Nanobody replacements against LSm8

The target is U6 snRNA-associated Sm-like protein LSm8: MSQLQSYVGKKILAVTNDGRILVGILCGLDQTTNIIMQNCQERIFSEDEGVEVVDLGLYLIRGDNIAIIGLLDEKEDAELDLENIQAAPLLALKH

The starting nanobody, numbered sequentially along its chain: QVQLVESGGGLVQAGGSLRLSCAASGRTDDVVAMGWFRQAQGKEREFVATIIKIGGLIYYTNSVKGRFTISRDDATNTVYLQMNSLKPEDTAIYYCAATEEGPGIRLDRPEDDYYWGQGTQVTVSS

Here is the predicted structure of the unmutated complex.
């Protein structure tokens, strides 16, 4: 619980319950884990194209829609060649 | 629906202060954030500040940090914008905006699905 407060100001990756992958700087969170991210980008994966990046700007994500939050390793992330990554998109988290 | 009524705009000299108010009424239970945008003549409406109803998270655009303070009175569903150290660049129509619940919400762009007030003019003379 307090671990997420230490992420404020740092670049994070969030995965939503319906499988969206969101990357941005964590600006704040509340007690129900609603979060605000700045410079938020959605990364959209497909099996036959590179990753599409969609800018969302300042983005509020409800806590009950968050499946995973983690710190993004900026060095490793900068080394990714998103245009050449092909992978199936995540679907709604079930099972 | 949600109705928003702004007040508190006016003419002020540079370095001065104004306090804007925005009272929300109607079906406010689903409102998750309230905030302020502004529109200078000939420009696009731009984000100023927002406050999240649950948890009270606050975010400001960089150009107003340290000068503007947003706050909320839960009892009256009223949001305030205290504007100090005003500059001529702050001259604009200031609009109150409210957003409803959704799985994810863009806070810094004008969207058709926001509720908007009619705006209040703030003019800062040099």
């Amino acid at each position: 619980m307090s671990q997420l407060q230490s992420y404020v100001g740092k670049k994070i990756l969030a995965v939503t319950n319906d499988g969206r992958i969101l990357v941005g700087i964590l600006c704040g969170l509340d007690q129900t884990t609603n979060i605000i991210m700045q410079n938020c980008q959605e990364r959209i994966f497909s099996e036959d194209e590179g990753v599409e990046v969609v800018d969302l700007g300042l983005y509020l994500i409800r806590g009950d829609n968050i499946a995973i939050i983690g710190l993004l390793d900026e060095k490793e992330d900068a080394e990714l060649d998103l245009e050449n990554i092909q992978a199936a998109p995540l679907l709604a988290l079930k099972h | 629906q949600v109705q928003l009524v702004e007040s508190g705009g006016g003419l002020v000299q540079a370095g001065g202060s104004l306090r804007l108010s925005c009272a929300a009424s109607g079906r406010t239970d689903d409102v998750v954030a309230m905030g302020w945008f502004r529109q200078a003549q000939g420009k696009e409406r731009e984000f100023v500040a927002t406050i999240i109803k649950i948890g009270g998270l606050i975010y400001y655009t960089n150009s107003v940090k340290g000068r503007f303070t947003i706050s909320r009175d839960d009892a009256t569903n009223t949001v305030y914008l205290q504007m100090n150290s005003l500059k001529p660049e702050d001259t604009a129509i200031y609009y109150c905006a409210a957003t409803e619940e959704g799985p994810g919400i863009r806070l810094d762009r004008p969207e058709d699905d926001y509720y908007w007030g009619q705006g209040t003019q703030v003019t800062v003379s040099s």

All structures and binding effects here are computed, with each outcome reflecting a model's judgment of the interface rather than a measurement.

What happens when the starting nanobody takes R106I and R109K in CDR3? The modelled interaction gets stronger, and this mutant becomes the current lead. I106 still packs on target Y59 but gives up arginine's hydrogen bonds to the backbone of target D55 and L56. K109 now bonds to that D55 backbone, which R109 hardly reached. Either replacement could account for the gain.

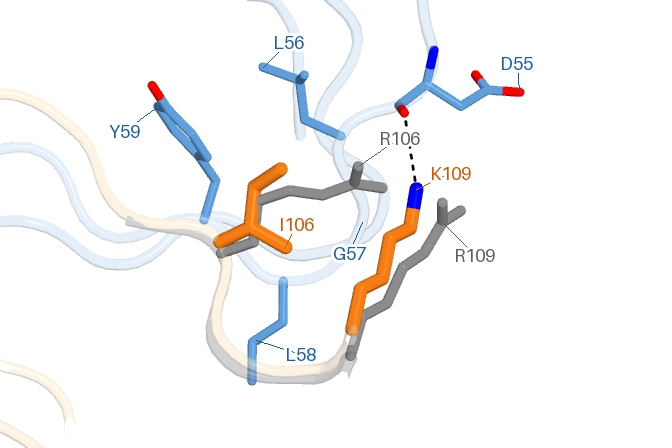
R106I and R109K beside target D55 to Y59, with old side chains gray, new ones orange and target residues blue. Here and below, any dashes link polar atoms that lie close in one sampled model; the text counts only contacts that most of the models share.

How does the current lead fare with G102Y and I106Y, both in CDR3? It is far less likely to bind, by the model. Before, G102 grazed target R62 and I106 rested on target Y59. With the tyrosines, the model cannot place the nanobody reliably, so there are no new contacts to interpret.

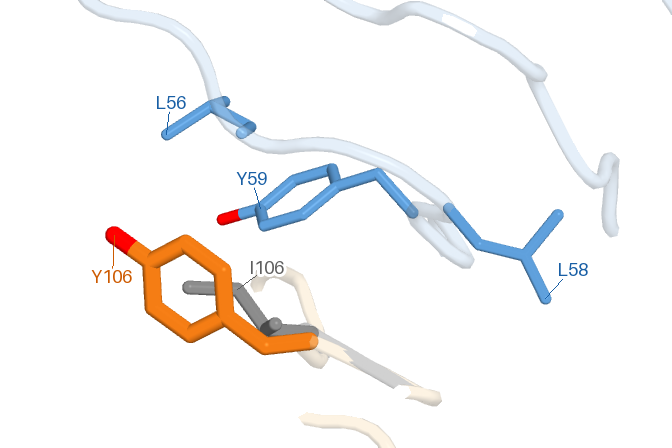
I106Y with target L56, L58 and Y59.

What about I106S with its neighbor L107F? The pair is expected to hurt. S106 still meets target Y59, while F107 keeps leucine's contacts with target L58 and L60 and adds I36. However, binder I52 leaves I36 and binder P103 loses its backbone bond to target R62, suggesting that the larger ring may unsettle nearby residues.

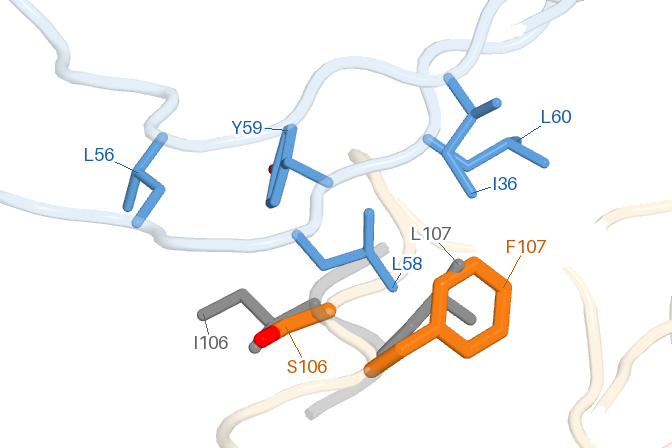
L107F and I106S with target I36, L56, L58, Y59 and L60.

What do G104N and I105F do in the middle of CDR3? The calculation heavily disfavors them and finds no dependable pose. G104 lay beside target Y59 to I61, and I105 both packed on target L60 and paired with its backbone. Extra bulk so close to a target strand might obstruct that pairing.

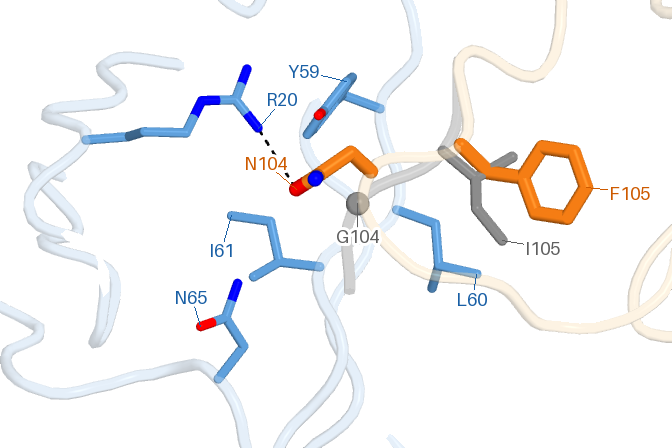
I105F and G104N with target R20, Y59, L60, I61 and N65.

How does I52V in CDR2 work alongside G102F? The modelled interaction gets weaker. The shorter valine contacts target L60 instead of I36, and F102 packs against target R62, which glycine only brushed. The lost I36 contact may matter, but the two effects cannot be separated.

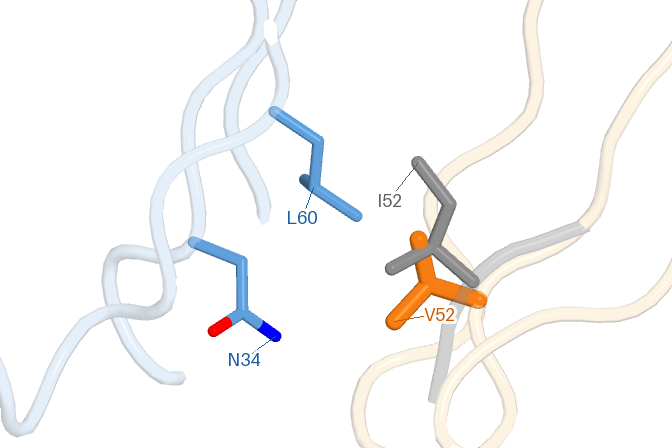
I52V near target N34 and L60, with the old binder laid onto the new pose.

What follows from I52R together with P103I in CDR3? Binding becomes much less likely, by the model, and no reliable pose emerges. I52 had offered target I36 a nonpolar partner, while P103 made backbone hydrogen bonds with target R62 and N65. A charge beside I36 or the loss of proline's rigidity could each be costly.

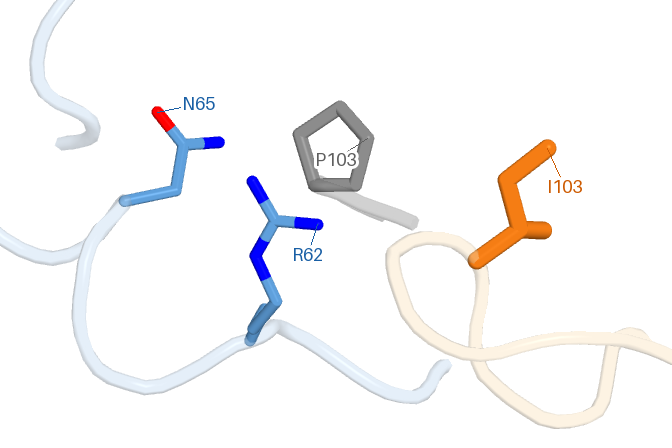
P103I near target R62 and N65, with the mutant laid onto the earlier design's pose.

What is the effect of I52Y with G102S? This mutant is disfavored by the calculation. Y52 leaves target I36 to pack on N34 and L60 and hydrogen-bond to R62, while S102 stays at the fringe. Binder P103 and K109 lose their bonds to target N65 and D55, so the new contacts come with losses elsewhere.

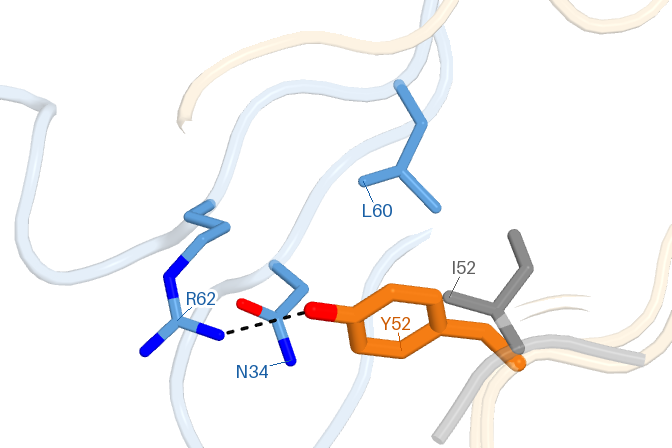
I52Y near target N34, L60 and R62, with the old binder laid onto the new pose.

And if the binder takes Y59V in CDR2 plus G102W? That is expected to hurt badly. The tyrosine spanned target C27, Q38 and L58, whereas valine keeps only L58 and picks up I36. W102 makes little contact with target R62 despite its size. Losing the ring's broad coverage is a plausible cause.

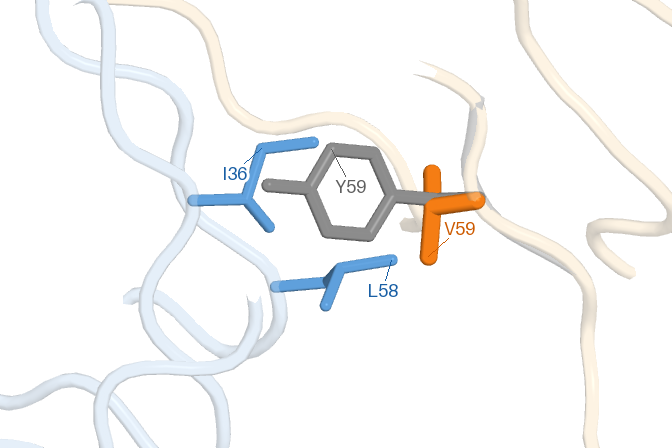
Y59V near target I36 and L58, with the old binder laid onto the new pose.

How do E101L, I105V and D112P play out in CDR3? They are expected to help, and all are carried into the current lead. E101 had no stable contact in the previous lead, but leucine packs on target L60 and R62. V105 preserves the packing and backbone bond with L60, and position 112 stays off the interface. The added nonpolar contact is an appealing explanation, though it is not isolated.

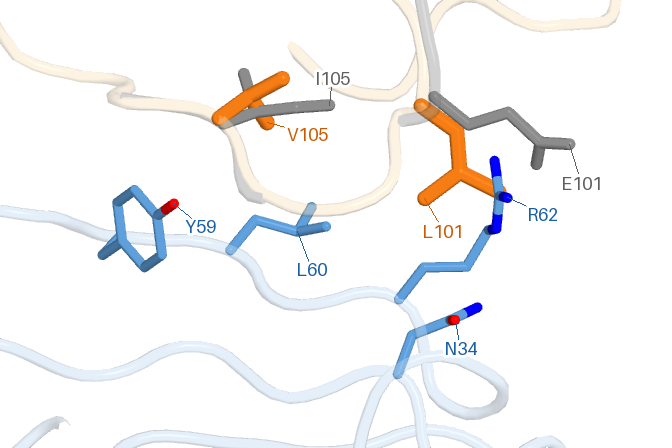
I105V and E101L with target N34, Y59, L60 and R62.

What comes of L57V in CDR2 combined with G102W and G104V? The modelled interaction weakens. V57 retains leucine's contacts with target C27 and I36, W102 remains peripheral, and V104 gains packing on target Y59. Meanwhile, binder Y59 loses target C27 and binder K109 loses its bond to target D55, which may offset that gain.

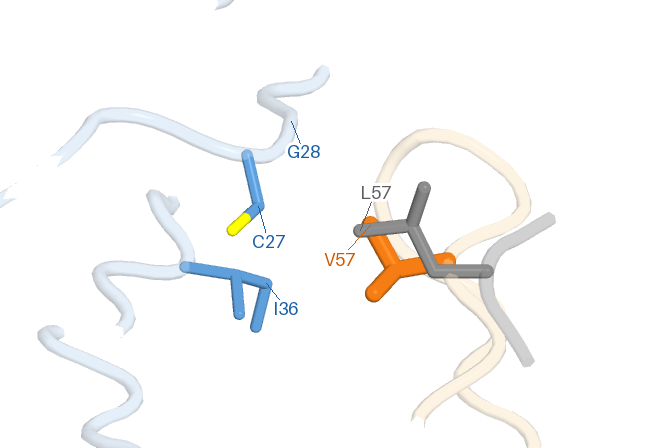
L57V with target C27, G28 and I36.

What if L101M accompanies I106R and K109R, which restore the starting arginines? Predicted binding is essentially unchanged, and the current lead stays. M101 adds target N34 to leucine's contacts. R106 regains its bonds to the backbone of target D55 and L56, while R109 lets go of D55. The two positions may offer alternative ways to hold this strand.

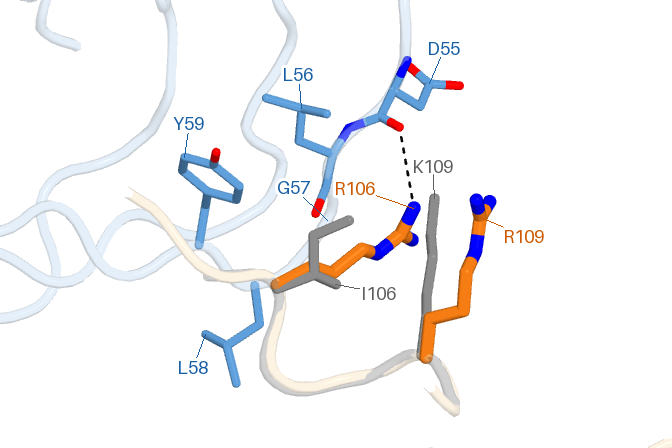
I106R and K109R beside target D55 to Y59.

How does the interface respond to L57D and K109M? The modelled interaction gets much weaker. D57 keeps target I36 but loses C27, and nearby binder I54 loses target L29, I36 and L60. M109 trades the bond to target D55 for packing on L56. A carboxylate probably suits the nonpolar patch poorly, although the lost lysine could contribute.

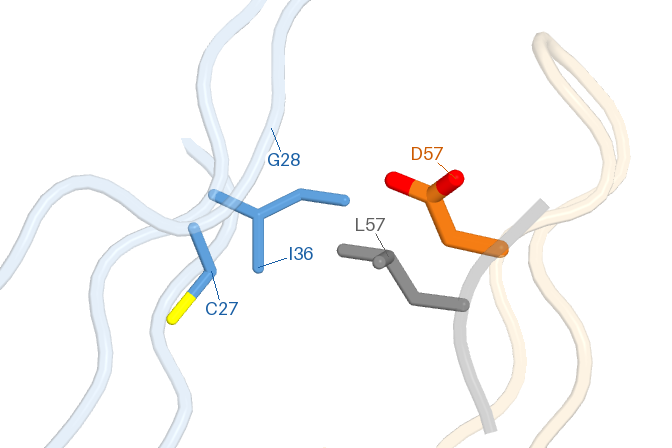
L57D with target C27, G28 and I36.

What do the CDR3 replacements V105T and D108S bring? The mutant is far less likely to bind, by the model. Both positions keep their hydrogen bonds to the target backbone, but T105 stops packing on target L60, and S108 stops packing on G57 and L58. Hydrogen bonds alone appear insufficient along this stretch.

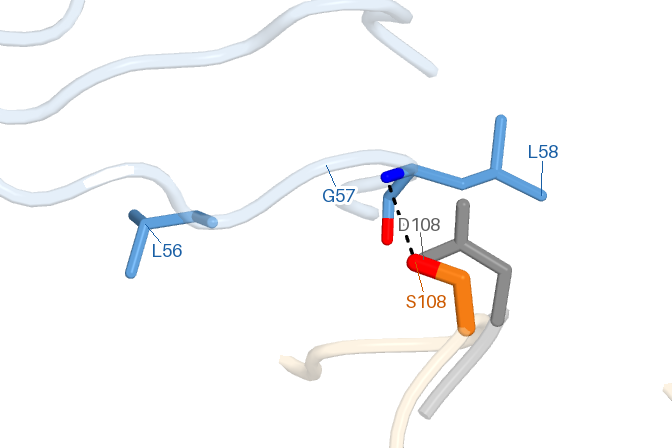
D108S with target L56, G57 and L58.

What happens with binder I52P, Y59D and L107F together? The calculation strongly disfavors the mutant and cannot settle on a pose. The original side chains covered target I36, C27, Q38, L58 and L60. Proline may distort CDR2, and aspartate puts charge where a ring lay, but no single culprit can be identified.

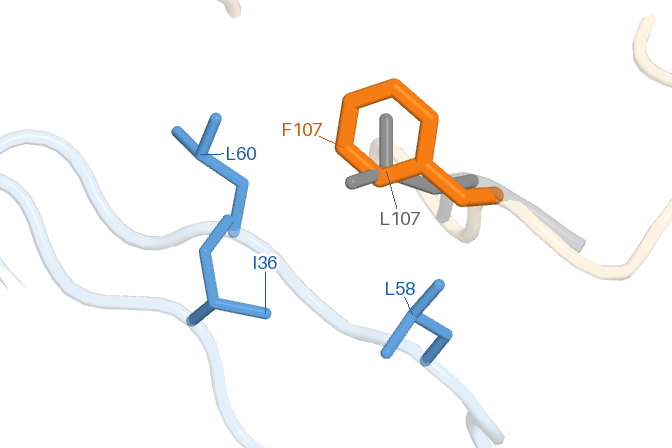
L107F near target I36, L58 and L60, with the mutant laid onto the earlier design's pose.

How about I54M in CDR2 with L107I and D108Y? These are expected to hurt considerably. M54 keeps isoleucine's contacts with target L29, D30, N34, I36 and L60 and adds I35, while I107 matches leucine's contacts. Y108 still packs but loses aspartate's hydrogen bond to the target L58 backbone. That loss may matter, as may binder L57 and Y59 slipping off target I36 and C27.

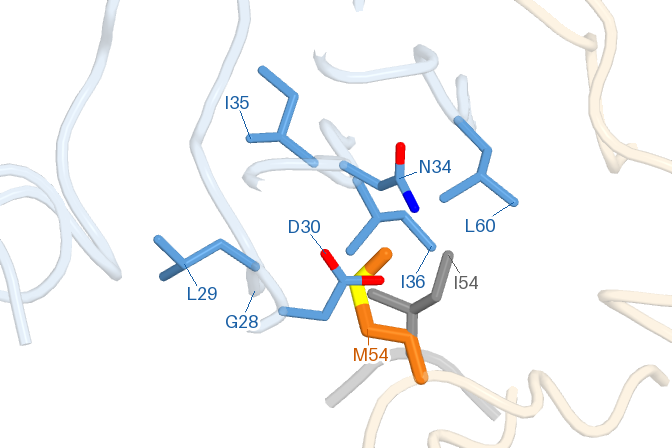
I54M with target G28 to D30, N34 to I36, and L60.

Where do binder Y59W, G102N and V105I take the design? The modelled interaction becomes far weaker. W59 holds target Q38 and L58 but misses C27, and N102 stays marginal. I105 keeps its backbone bond, yet neither it nor binder V32 packs on target L60. Earlier leads accommodated I105, so the ring change seems a likelier cause.

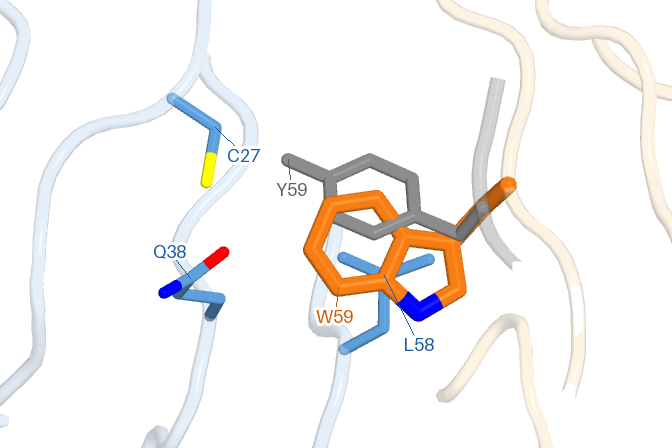
Binder Y59W with target C27, Q38 and L58.

What results from G102R and Y114N in CDR3? The calculation favors this mutant, which becomes the current lead. Like glycine, R102 only skims target L60 and R62, and position 114 has no lasting contact before or after. Binder I106 gains packing on target L56, but the contacts do little to explain the improvement.

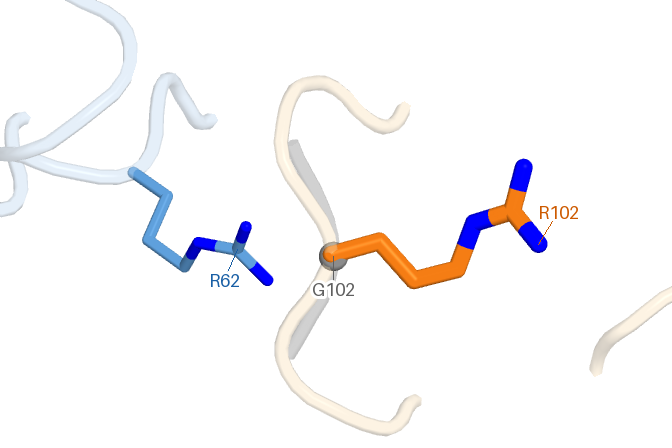
G102R beside target R62.

What does L57V do when paired with I106T? The model sees little difference, so the current lead is retained. V57 again covers target C27 and I36. T106 exchanges packing on target L56 and Y59 for a hydrogen bond to the L56 backbone, suggesting that this site accepts either kind of contact.

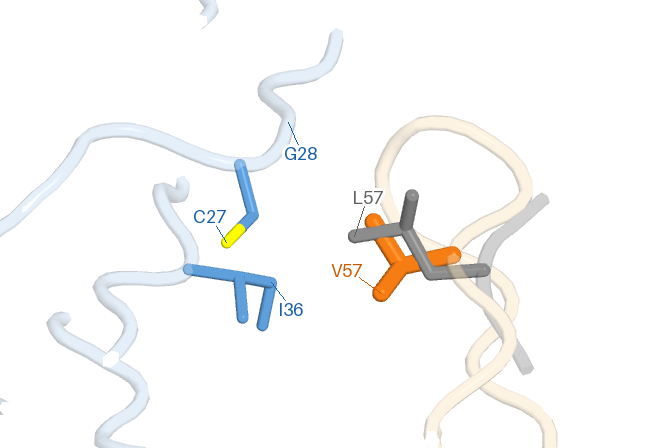
L57V with target C27, G28 and I36.

The best design overall carries E101L, G102R, I105V, R106I, R109K, D112P and Y114N. It has a confidently predicted interface and is far more likely to bind than the start, by the model.

Its sequence is: QVQLVESGGGLVQAGGSLRLSCAASGRTDDVVAMGWFRQAQGKEREFVATIIKIGGLIYYTNSVKGRFTISRDDATNTVYLQMNSLKPEDTAIYYCAATELRPGVILDKPEPDNYWGQGTQVTVSS

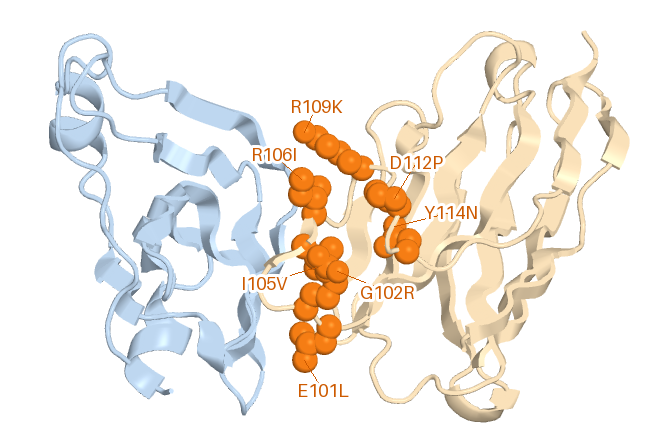
The final complex, with the target pale blue, the binder pale orange and side chains that differ from the start as orange spheres.

The predictions favor a binder that pairs its CDR3 backbone with the target and covers the adjoining nonpolar surface. Binder P103, V105 and L107 make backbone hydrogen bonds to target R62, L60 and L58, respectively. The favored pattern is proline at 103, glycine at 104, valine or isoleucine at 105 and leucine at 107. Binder D108 both packs on target L58 and bonds to its backbone, and leucine or methionine at 101 covers target L60 and R62.

In CDR2, the predictions favor aliphatic side chains around target I36: isoleucine at 52 and 54, and leucine or valine at 57. Binder Y59 spans target C27 and L58 and hydrogen-bonds to Q38. There is more freedom at binder 106, where isoleucine, threonine and arginine all appear in designs that fare comparably, with K109 or R106 holding the target D55 backbone. R102 belongs to the best design but has no clear contact role.

The calculations argue against charge at binder 52, 57 or 59, a polar or aromatic residue at 105, phenylalanine at 107, and replacing binder Y59 or D108. Every mutant combines replacements, so these preferences are inferences from predicted patterns rather than isolated effects.